Client: The target is a tetratricopeptide repeat protein from Desulfovibrionaceae: MPEVQAIVRYNSEACRAEREGRLDQAMLSLAMALRLAREIDRPLLEAHSKKHMGRIYARAGRPEEAELCFRMALRLRPSGFAGL

The starting binder is a nanobody, numbered sequentially: QVQLVESGGGLVQAGDSLRLSCAASGLDIEFVFMGWFRQAPGREREFVASISLTGRTDYGTDSVKGRFAISRDNAKNTMYLQMNSLKPEDTAVYYCAARFDLGPSGRLAYWGQGTQVTVSS

The predicted pose of the binder on its target:
């Protein structure tokens, strides 16, 4: 699926930007991955992006924002598959 | 591509209410810090209100606080400014803005094109 391939590319771009210390660019790439994952109804891919955004907020010294991102990611896990 | 589009401005009389909207595309507002700014002719742009992704709000002056209320609807990807008891001094172009609140690491901000609010006596 070309949409899943695009999500993988956005995630790779985010990791590269993060390694280079460009947290703004990393967040934008993750926002693109997140929106595309939502558009194609892939909640586990959407949750992955939200968790990564949370880690970047934590790295930037924004623990409340990080916690919100982590909480939003947990809401996307199917309730019947808790712990998978 | 991130876009912010303001709407809801117009010409009203003193004492009226208006609700401004800032519709975002290309970016989910639930993950950003957002705000309203305004600029009257011949004056510097001034801060009006902000809302964090955790829902914390702030207002620029005591005159604005209590009359204006910032809010957002993440499902519609839209931020609002409810403006009550409008006064002629509220006349300005109103801009919405968004950024990731990354402290010193964050330099990017996104701005809308503005919407005019005019309050006559």
């Amino acid at each position: 699926m070309p949409e899943v391939q695009a999500i993988v590319r956005y995630n790779s771009e985010a990791c590269r930007a993060e390694r280079e210390g460009r947290l703004d660019q990393a967040m934008l790439s993750l926002a693109m991955a997140l929106r595309l994952a939502r558009e194609i109804d892939r909640p586990l891919l959407e949750a992955h992006s939200k968790k990564h955004m949370g880690r970047i907020y934590a790295r930037a010294g924004r623990p409340e924002e990080a916690e919100l991102c982590f909480r939003m990611a947990l809401r996307l896990r199917p309730s019947g598959f808790a712990g998978l | 591509q991130v876009q912010l589009v303001e709407s809801g401005g117009g010409l009203v009389q003193a004492g009226d209410s208006l609700r401004l909207s800032c519709a975002a595309s290309g970016l989910d507002i639930e993950f950003v810090f957002m705000g309203w700014f305004r600029q009257a002719p011949g004056r510097e742009r001034e801060f009006v209100a902000s809302i964090s992704l955790t829902g914390r709000t702030d207002y620029g002056t005591d005159s604005v606080k209590g009359r204006f209320a910032i809010s957002r609807d993440n499902a519609k990807n839209t931020m609002y400014l409810q403006m009550n008891s409008l006064k002629p001094e509220d006349t300005a172009v109103y801009y919405c803005a968004a950024r990731f609140d990354l402290g010193p690491s964050g330099r990017l901000a996104y701005w809308g094109q503005g919407t005019q609010v005019t309050v006559s006596s």

Consultant: All structures and binding changes here are computed predictions, not measurements.

Client: Does the binder's p.Phe100Ser/p.Gly103Ser variant enhance predicted binding?

Consultant: No, it greatly reduces it. In the starting CDR3 loop, Phe100 rests against target Met27 and Gly103 grazes target Arg62. The variant has no reliable docked position, so its contacts cannot be read.

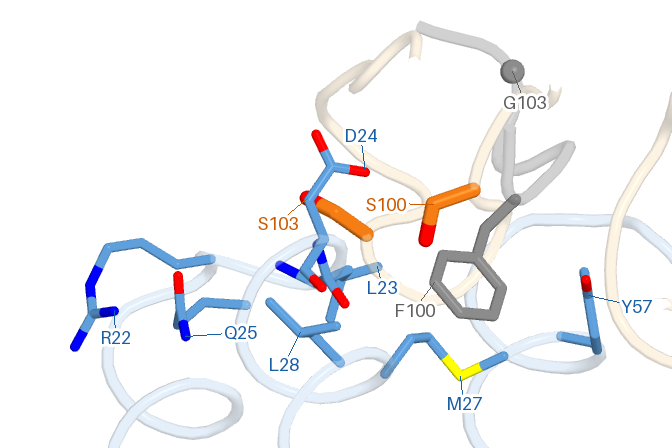
Overlay of p.Phe100Ser/p.Gly103Ser on the starting pose near target Asp24 and Met27, with old side chains gray, new ones orange and target residues blue. These views use one predicted model apiece and draw its polar contacts as dashes; the discussion ignores those that don't recur across predictions.

Client: In the model, does p.Glu30Lys/p.Phe31Met/p.Leu108Phe tighten or loosen the complex?

Consultant: It loosens it severely, leaving no trustworthy pose. In CDR1, Glu30 pairs with target Arg38 and Lys50, which would probably repel lysine. Phe31 nestles among target Leu34, Met53, Cys69 and Met72, while Leu108 touches target Asp24. Any of these mutations could contribute.

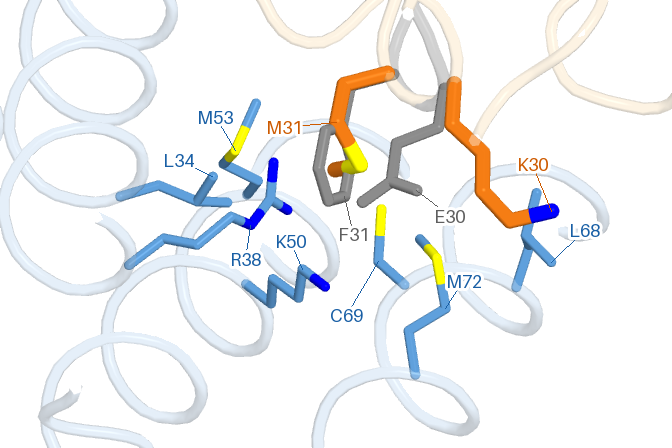
p.Glu30Lys and p.Phe31Met near target Arg38, Lys50 and Met53.

Client: Does predicted binding survive p.Phe100Ser/p.Gly103Ser/p.Gly106Ser intact?

Consultant: Yes, and it improves, making this the current lead. Ser100 trades the Met27 contact for a hydrogen bond to target Asp24, and Ser106 adds another where glycine hardly reached. Ser103 only brushes Asp24. Ser106 alone separates this from the first variant, so its hydroxyl plausibly anchors the loop to that carboxylate.

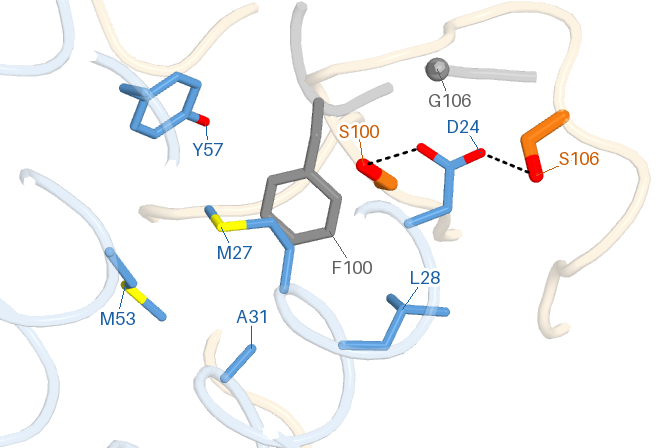
p.Phe100Ser and p.Gly106Ser near target Asp24 and Met27.

Client: Where does p.Glu30Tyr/p.Ser100Asp/p.Tyr110Arg land relative to the current lead?

Consultant: Far below it in the prediction, with no settled pose. Tyrosine cannot replace Glu30's salt bridge to target Arg38, Asp100 would bring negative charge beside target Asp24, and arginine replaces a ring lying against target Met32. Each is a possible cause.

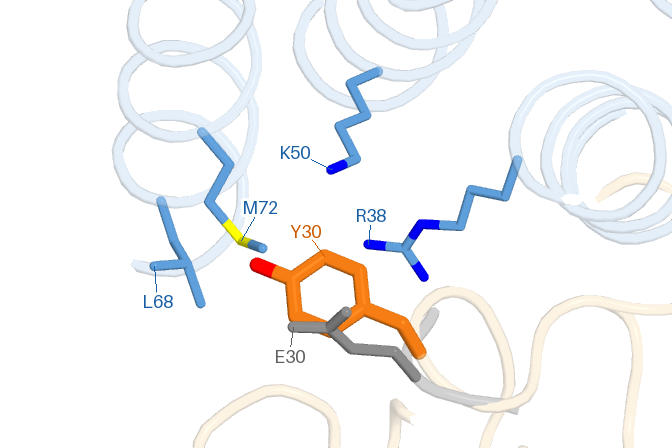
p.Glu30Tyr overlaid on the lead's pose near target Arg38 and Lys50.

Client: Is p.Leu27Met/p.Tyr110Gly predicted to enhance binding?

Consultant: No, it reduces it. Binder Met27 keeps leucine's contact with target Ala31 and adds target Met32. But Gly110 gives up tyrosine's hold on Met32, and binder Leu108 leaves target Gln25 and Leu28. The lost packing may outweigh the gain.

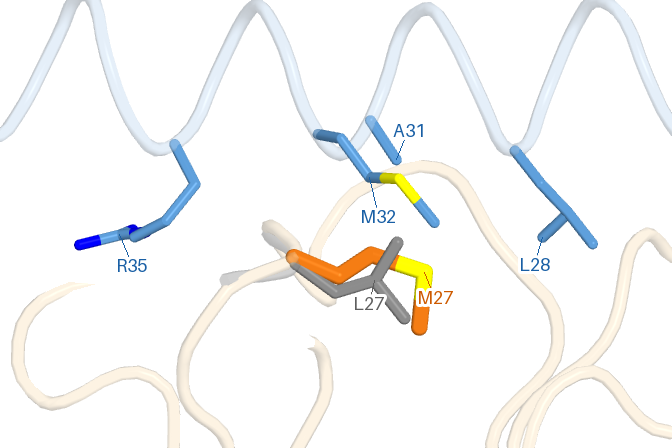
p.Leu27Met near target Ala31 and Met32.

Client: Does p.Ser52Thr/p.Ser105Thr tighten or loosen the modelled complex?

Consultant: It tightens it and becomes the current lead. Neither position, in CDR2 and CDR3 respectively, steadily touches the target before or after. Binder Thr54 regains contact with target Glu65, but the contacts do little to explain the improvement.

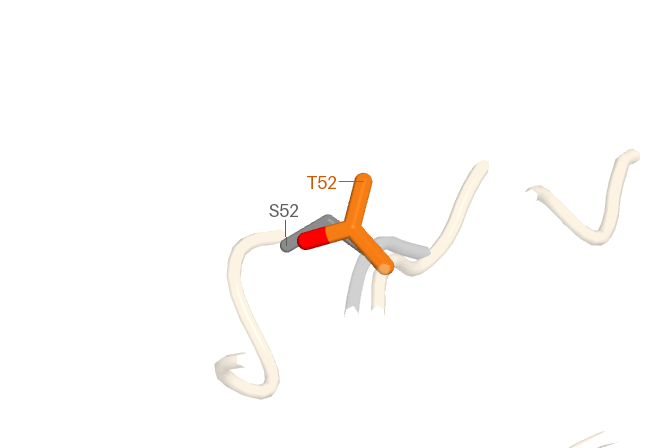
p.Ser52Thr, with no target residue close enough to draw.

Client: Does binding survive p.Ser100His in the model?

Consultant: No, it weakens drastically, and no dependable pose emerges. Ser100 hydrogen-bonds to target Asp24. Histidine can form hydrogen bonds too, but its larger ring probably fits this arrangement of the loop poorly.

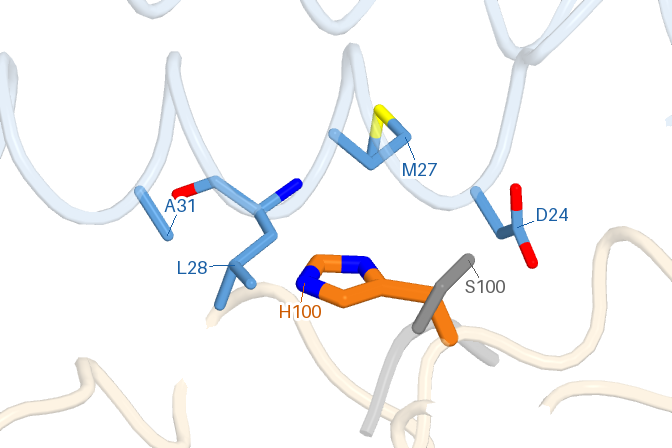
p.Ser100His near target Asp24 and Met27.

Client: Where does the prediction put p.Phe31Trp/p.Leu53Trp against the current lead?

Consultant: Far below it, without a convincing pose. Phe31 occupies the largely hydrophobic pocket around target Met53 and Met72, and Leu53 lies against target Tyr57, Glu65 and Leu68. Tryptophan may overfill either neighboring site.

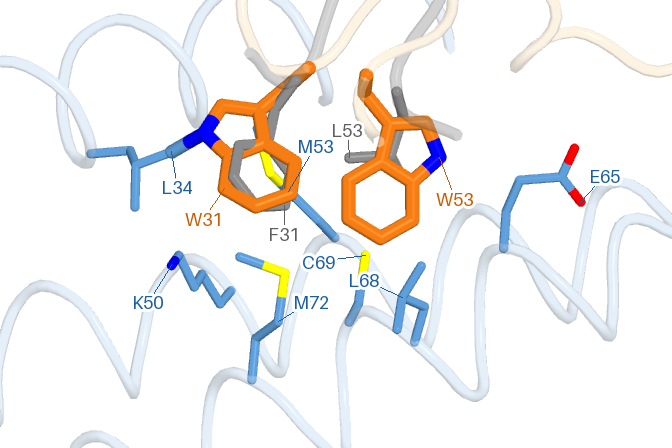
p.Phe31Trp/p.Leu53Trp near target Met53, Leu68 and Met72.

Client: Does p.Asp28Asn/p.Leu53Asp/p.Leu102Ile enhance computed binding?

Consultant: No, it sharply reduces it, and placement becomes uncertain. Asparagine lacks the charge behind Asp28's salt bridges to target Arg35 and Arg38. Asp53 would face target Glu65, and isoleucine reshapes a side chain fitted against target Leu23, Met27 and Tyr57. Their effects cannot be separated.

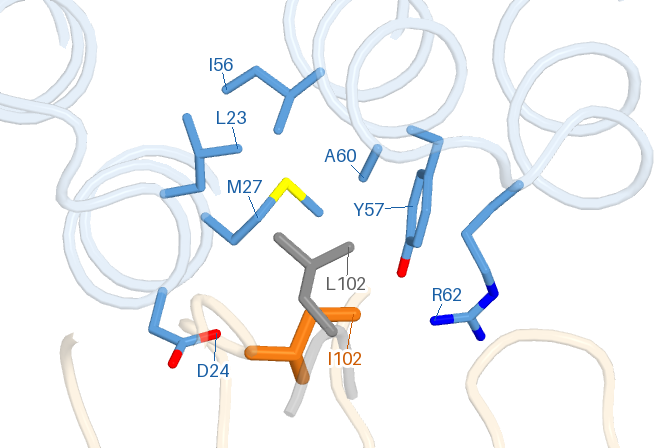
p.Leu102Ile overlaid on the lead's pose near target Leu23, Met27 and Tyr57.

Client: In the model, does p.Thr52Ser/p.Ser100Phe/p.Leu102Val tighten or loosen the complex?

Consultant: It loosens it. Phe100 swaps the hydrogen bond to target Asp24 for contact with target Met27, Leu28 and Ala31. Val102 additionally reaches target Ile56 and Ala60, and Ser52 skims target Glu65. However, binder Val2, Leu27 and Asp28 lose contacts at target Ala31 and Met32, suggesting that gains around CDR3 come at their expense.

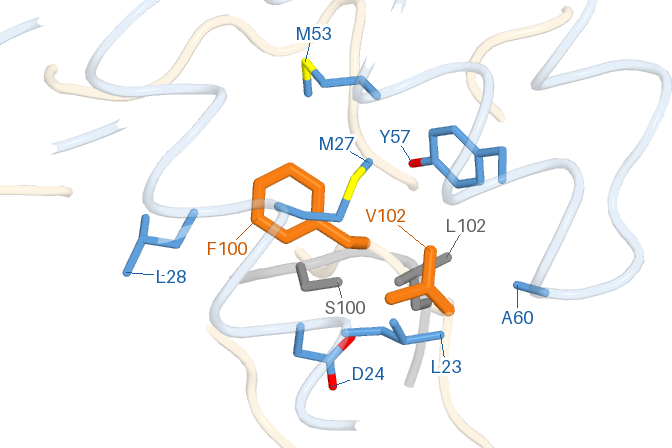
p.Ser100Phe and p.Leu102Val near target Met27, Leu28 and Tyr57.

Client: Does predicted binding survive p.Asp28Glu/p.Ser100Tyr/p.Asp101Gln?

Consultant: No, it weakens greatly. Glu28 keeps the salt bridges to target Arg35 and Arg38 but loses the backbone hydrogen bond with target Ala31. Tyr100 exchanges target Asp24 for Met27 and Leu28. Gln101 forfeits a salt bridge to target Arg62 and a hydrogen bond to target Tyr57. These polar losses may add up.

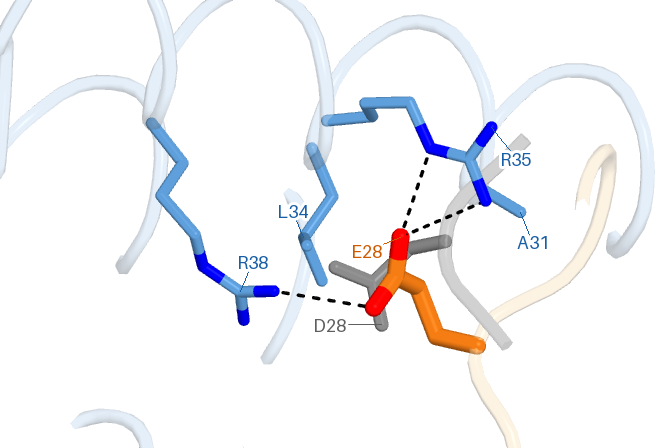
p.Asp28Glu near target Ala31, Arg35 and Arg38.

Client: Where does p.Val32Leu land relative to the current lead?

Consultant: Above it in the prediction, so it becomes the current lead. Valine scarcely reaches target Leu28 and Ala31, whereas the longer leucine settles against both. Binder Glu30 also regains its salt bridge to target Lys50, and Phe31 its backbone hydrogen bond to target Tyr57. Filling a small hydrophobic gap seems to seat CDR1 better.

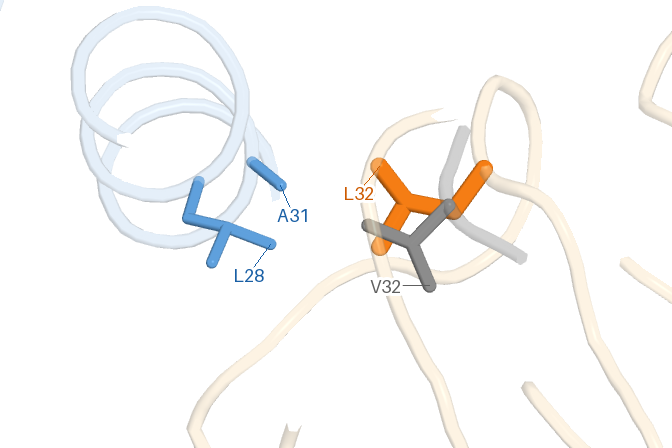
p.Val32Leu beside target Leu28 and Ala31.

Client: Is p.Gly26Leu/p.Asp28Met/p.Leu102Met expected to enhance binding?

Consultant: No, it reduces it heavily, yielding no credible pose. Leucine adds bulk where Gly26 just meets target Met32 and Arg35. Met28 cannot form salt bridges with the target's arginines, and Met102 changes the fit against target Leu23, Met27 and Tyr57. The lost charge is one suspect.

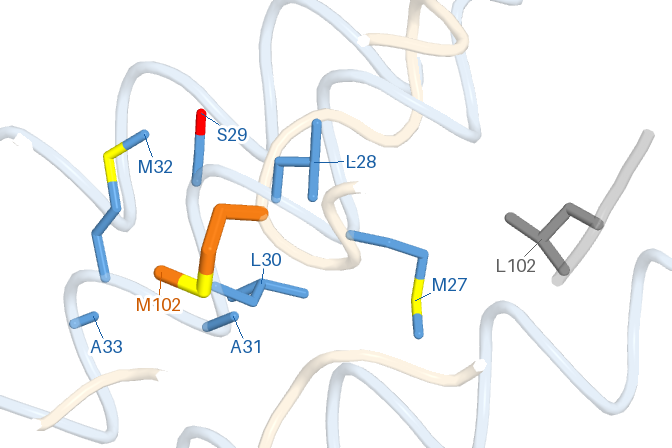
p.Leu102Met overlaid on the lead's pose, with target Met27, Leu28 and Ala31.

Client: Does p.Asp28Leu/p.Arg56Asn/p.Ser106Lys tighten or loosen the computed complex?

Consultant: It loosens it greatly. Leu28 touches target Arg35 and Arg38 without aspartate's charge pairing. Asn56 drops the salt bridge to target Glu64, and Lys106 loses serine's hydrogen bond to target Asp24. Despite its complementary charge, the lysine finds no steady partner, perhaps because it is too long.

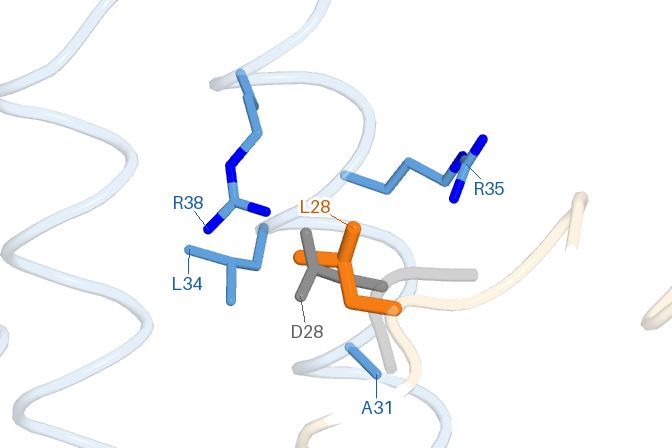
p.Asp28Leu near target Leu34, Arg35 and Arg38.

Client: Does modelled binding survive p.Leu27Phe/p.Phe31Ile/p.Asp101Gly?

Consultant: No, it weakens severely. Phe27 adds contact with target Met32, but Ile31 reaches only Met53 in the target pocket that phenylalanine fills. Gly101 keeps the backbone hydrogen bond to target Arg62 while losing the salt bridge. The emptier pocket and missing charge probably both matter.

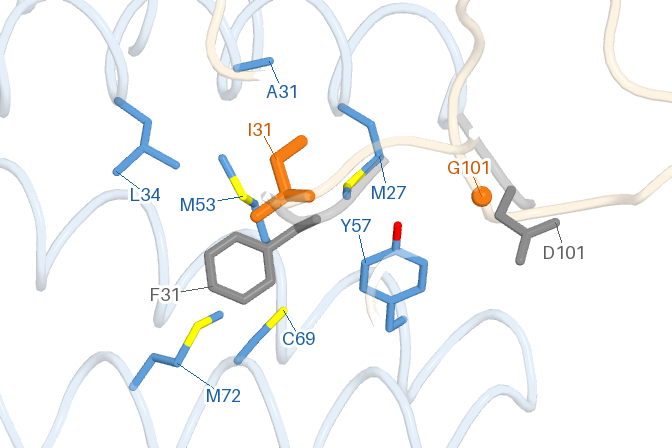
p.Phe31Ile and p.Asp101Gly, with target Met53, Tyr57 and Met72.

Client: Where is p.Ser100Phe/p.Leu102Val/p.Thr105Ser predicted to land against the current lead?

Consultant: Far below it. Phe100 leaves target Asp24 and extends to Leu28 and Ala31, Val102 touches a wider patch than leucine, and position 105 stays out of contact. Binder Asp28 loses its backbone bond to target Ala31 and its contact with target Leu34, again suggesting a displaced CDR1.

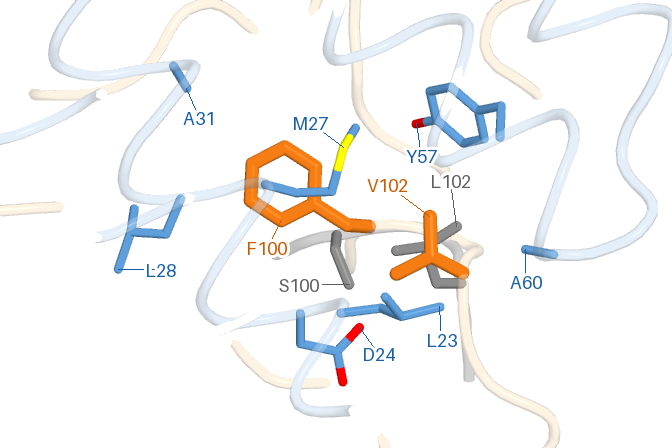
p.Ser100Phe and p.Leu102Val near target Met27, Ala31 and Tyr57.

Client: Does p.Phe33Ala/p.Ser100Phe enhance binding in the model?

Consultant: No, it reduces it greatly. Position 33 has no steady target contact either way, though its ring may support the binder's loops. Phe100 again lies across target Met27, Leu28 and Ala31, and the same Asp28 contacts disappear. That recurrence makes Phe100 suspect, without isolating it.

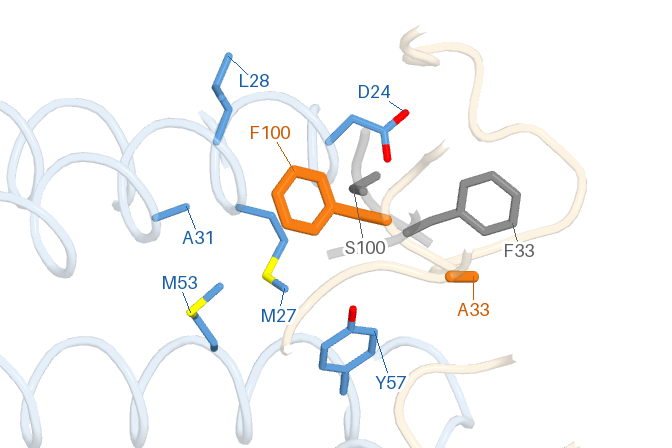
p.Phe33Ala/p.Ser100Phe near target Met27, Leu28 and Ala31.

Client: Is p.Ser100Phe/p.Ser103Tyr/p.Leu108Val predicted to tighten or loosen the complex?

Consultant: It loosens it substantially. Phe100 shifts from target Asp24 toward Leu28, and Tyr103 merely brushes target Leu23 and Arg62. Val108 loses leucine's contacts with target Asp24, Gln25 and Leu28, probably being too short. Binder Asp28 again loses its backbone bond.

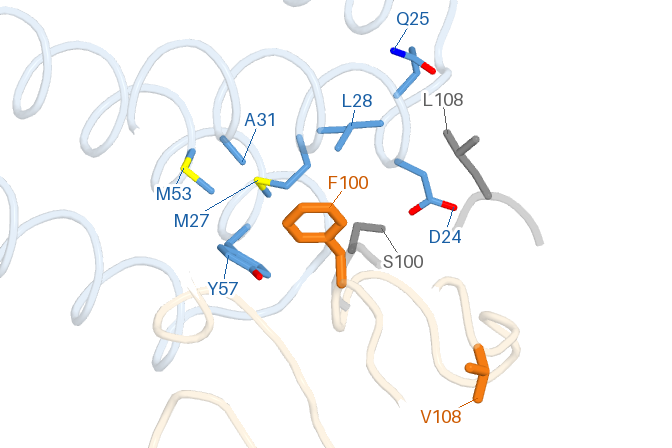
p.Ser100Phe and p.Leu108Val near target Asp24, Gln25 and Leu28.

Client: Does computed binding survive p.Asp28Leu alone?

Consultant: No, it weakens greatly. Leucine preserves the backbone bond to target Ala31 and the contacts with target Leu34 and Arg35. The salt bridges to target Arg35 and Arg38 vanish, as does framework Asn77's hydrogen bond to Arg35. This single mutation suggests that packing cannot replace the negative charge.

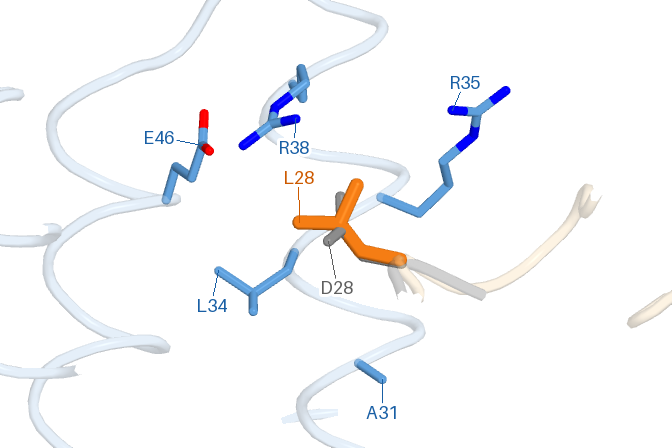
p.Asp28Leu near target Ala31, Arg35 and Arg38.

Client: Which design comes out best overall?

Consultant: The one carrying p.Val32Leu/p.Ser52Thr/p.Phe100Ser/p.Gly103Ser/p.Ser105Thr/p.Gly106Ser. It is predicted to bind far better than the start, with a confidently modelled interface: QVQLVESGGGLVQAGDSLRLSCAASGLDIEFLFMGWFRQAPGREREFVASITLTGRTDYGTDSVKGRFAISRDNAKNTMYLQMNSLKPEDTAVYYCAARSDLSPTSRLAYWGQGTQVTVSS

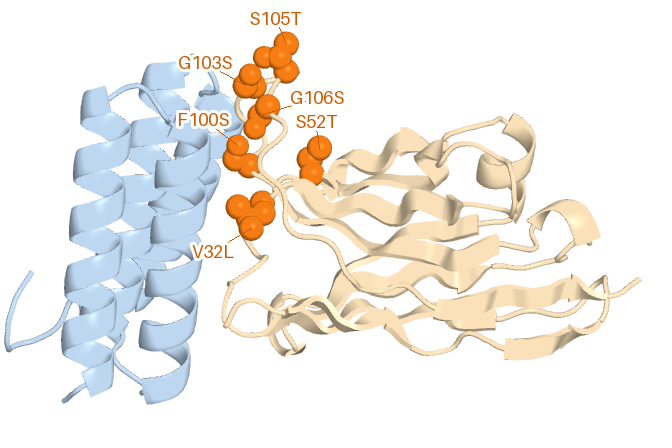
The whole final complex, with the target pale blue, the binder pale orange and side chains differing from the start as orange spheres.

Client: What does this target want from a binder?

Consultant: The predictions favor hydrophobic side chains of the right size, surrounded by matched charges. In CDR1, Asp28 and Glu30 meet the target's basic Arg35, Arg38 and Lys50. Phe31 fills the pocket around target Met53 and Met72, and Leu32 covers target Leu28 and Ala31. In CDR2, Leu53 lies against target Tyr57 and Leu68, while Arg56 pairs with target Glu64.

In CDR3, they favor small serines at 100 and 106 beside target Asp24, with Ser106 supplying the hydrogen bond in the final model. Asp101 pairs with target Arg62, and Leu102, Leu108 and Tyr110 cover the target helix from Leu23 to Met32.

They disfavor removing the charge at binder position 28, or putting a ring at 100 once Ser106 is present. Resizing Phe31, trimming Leu108 or Tyr110, and removing other salt bridges also look costly, though that evidence comes only from combined mutations. Extra hydrophobic contact does not appear to pay when it displaces the polar anchors.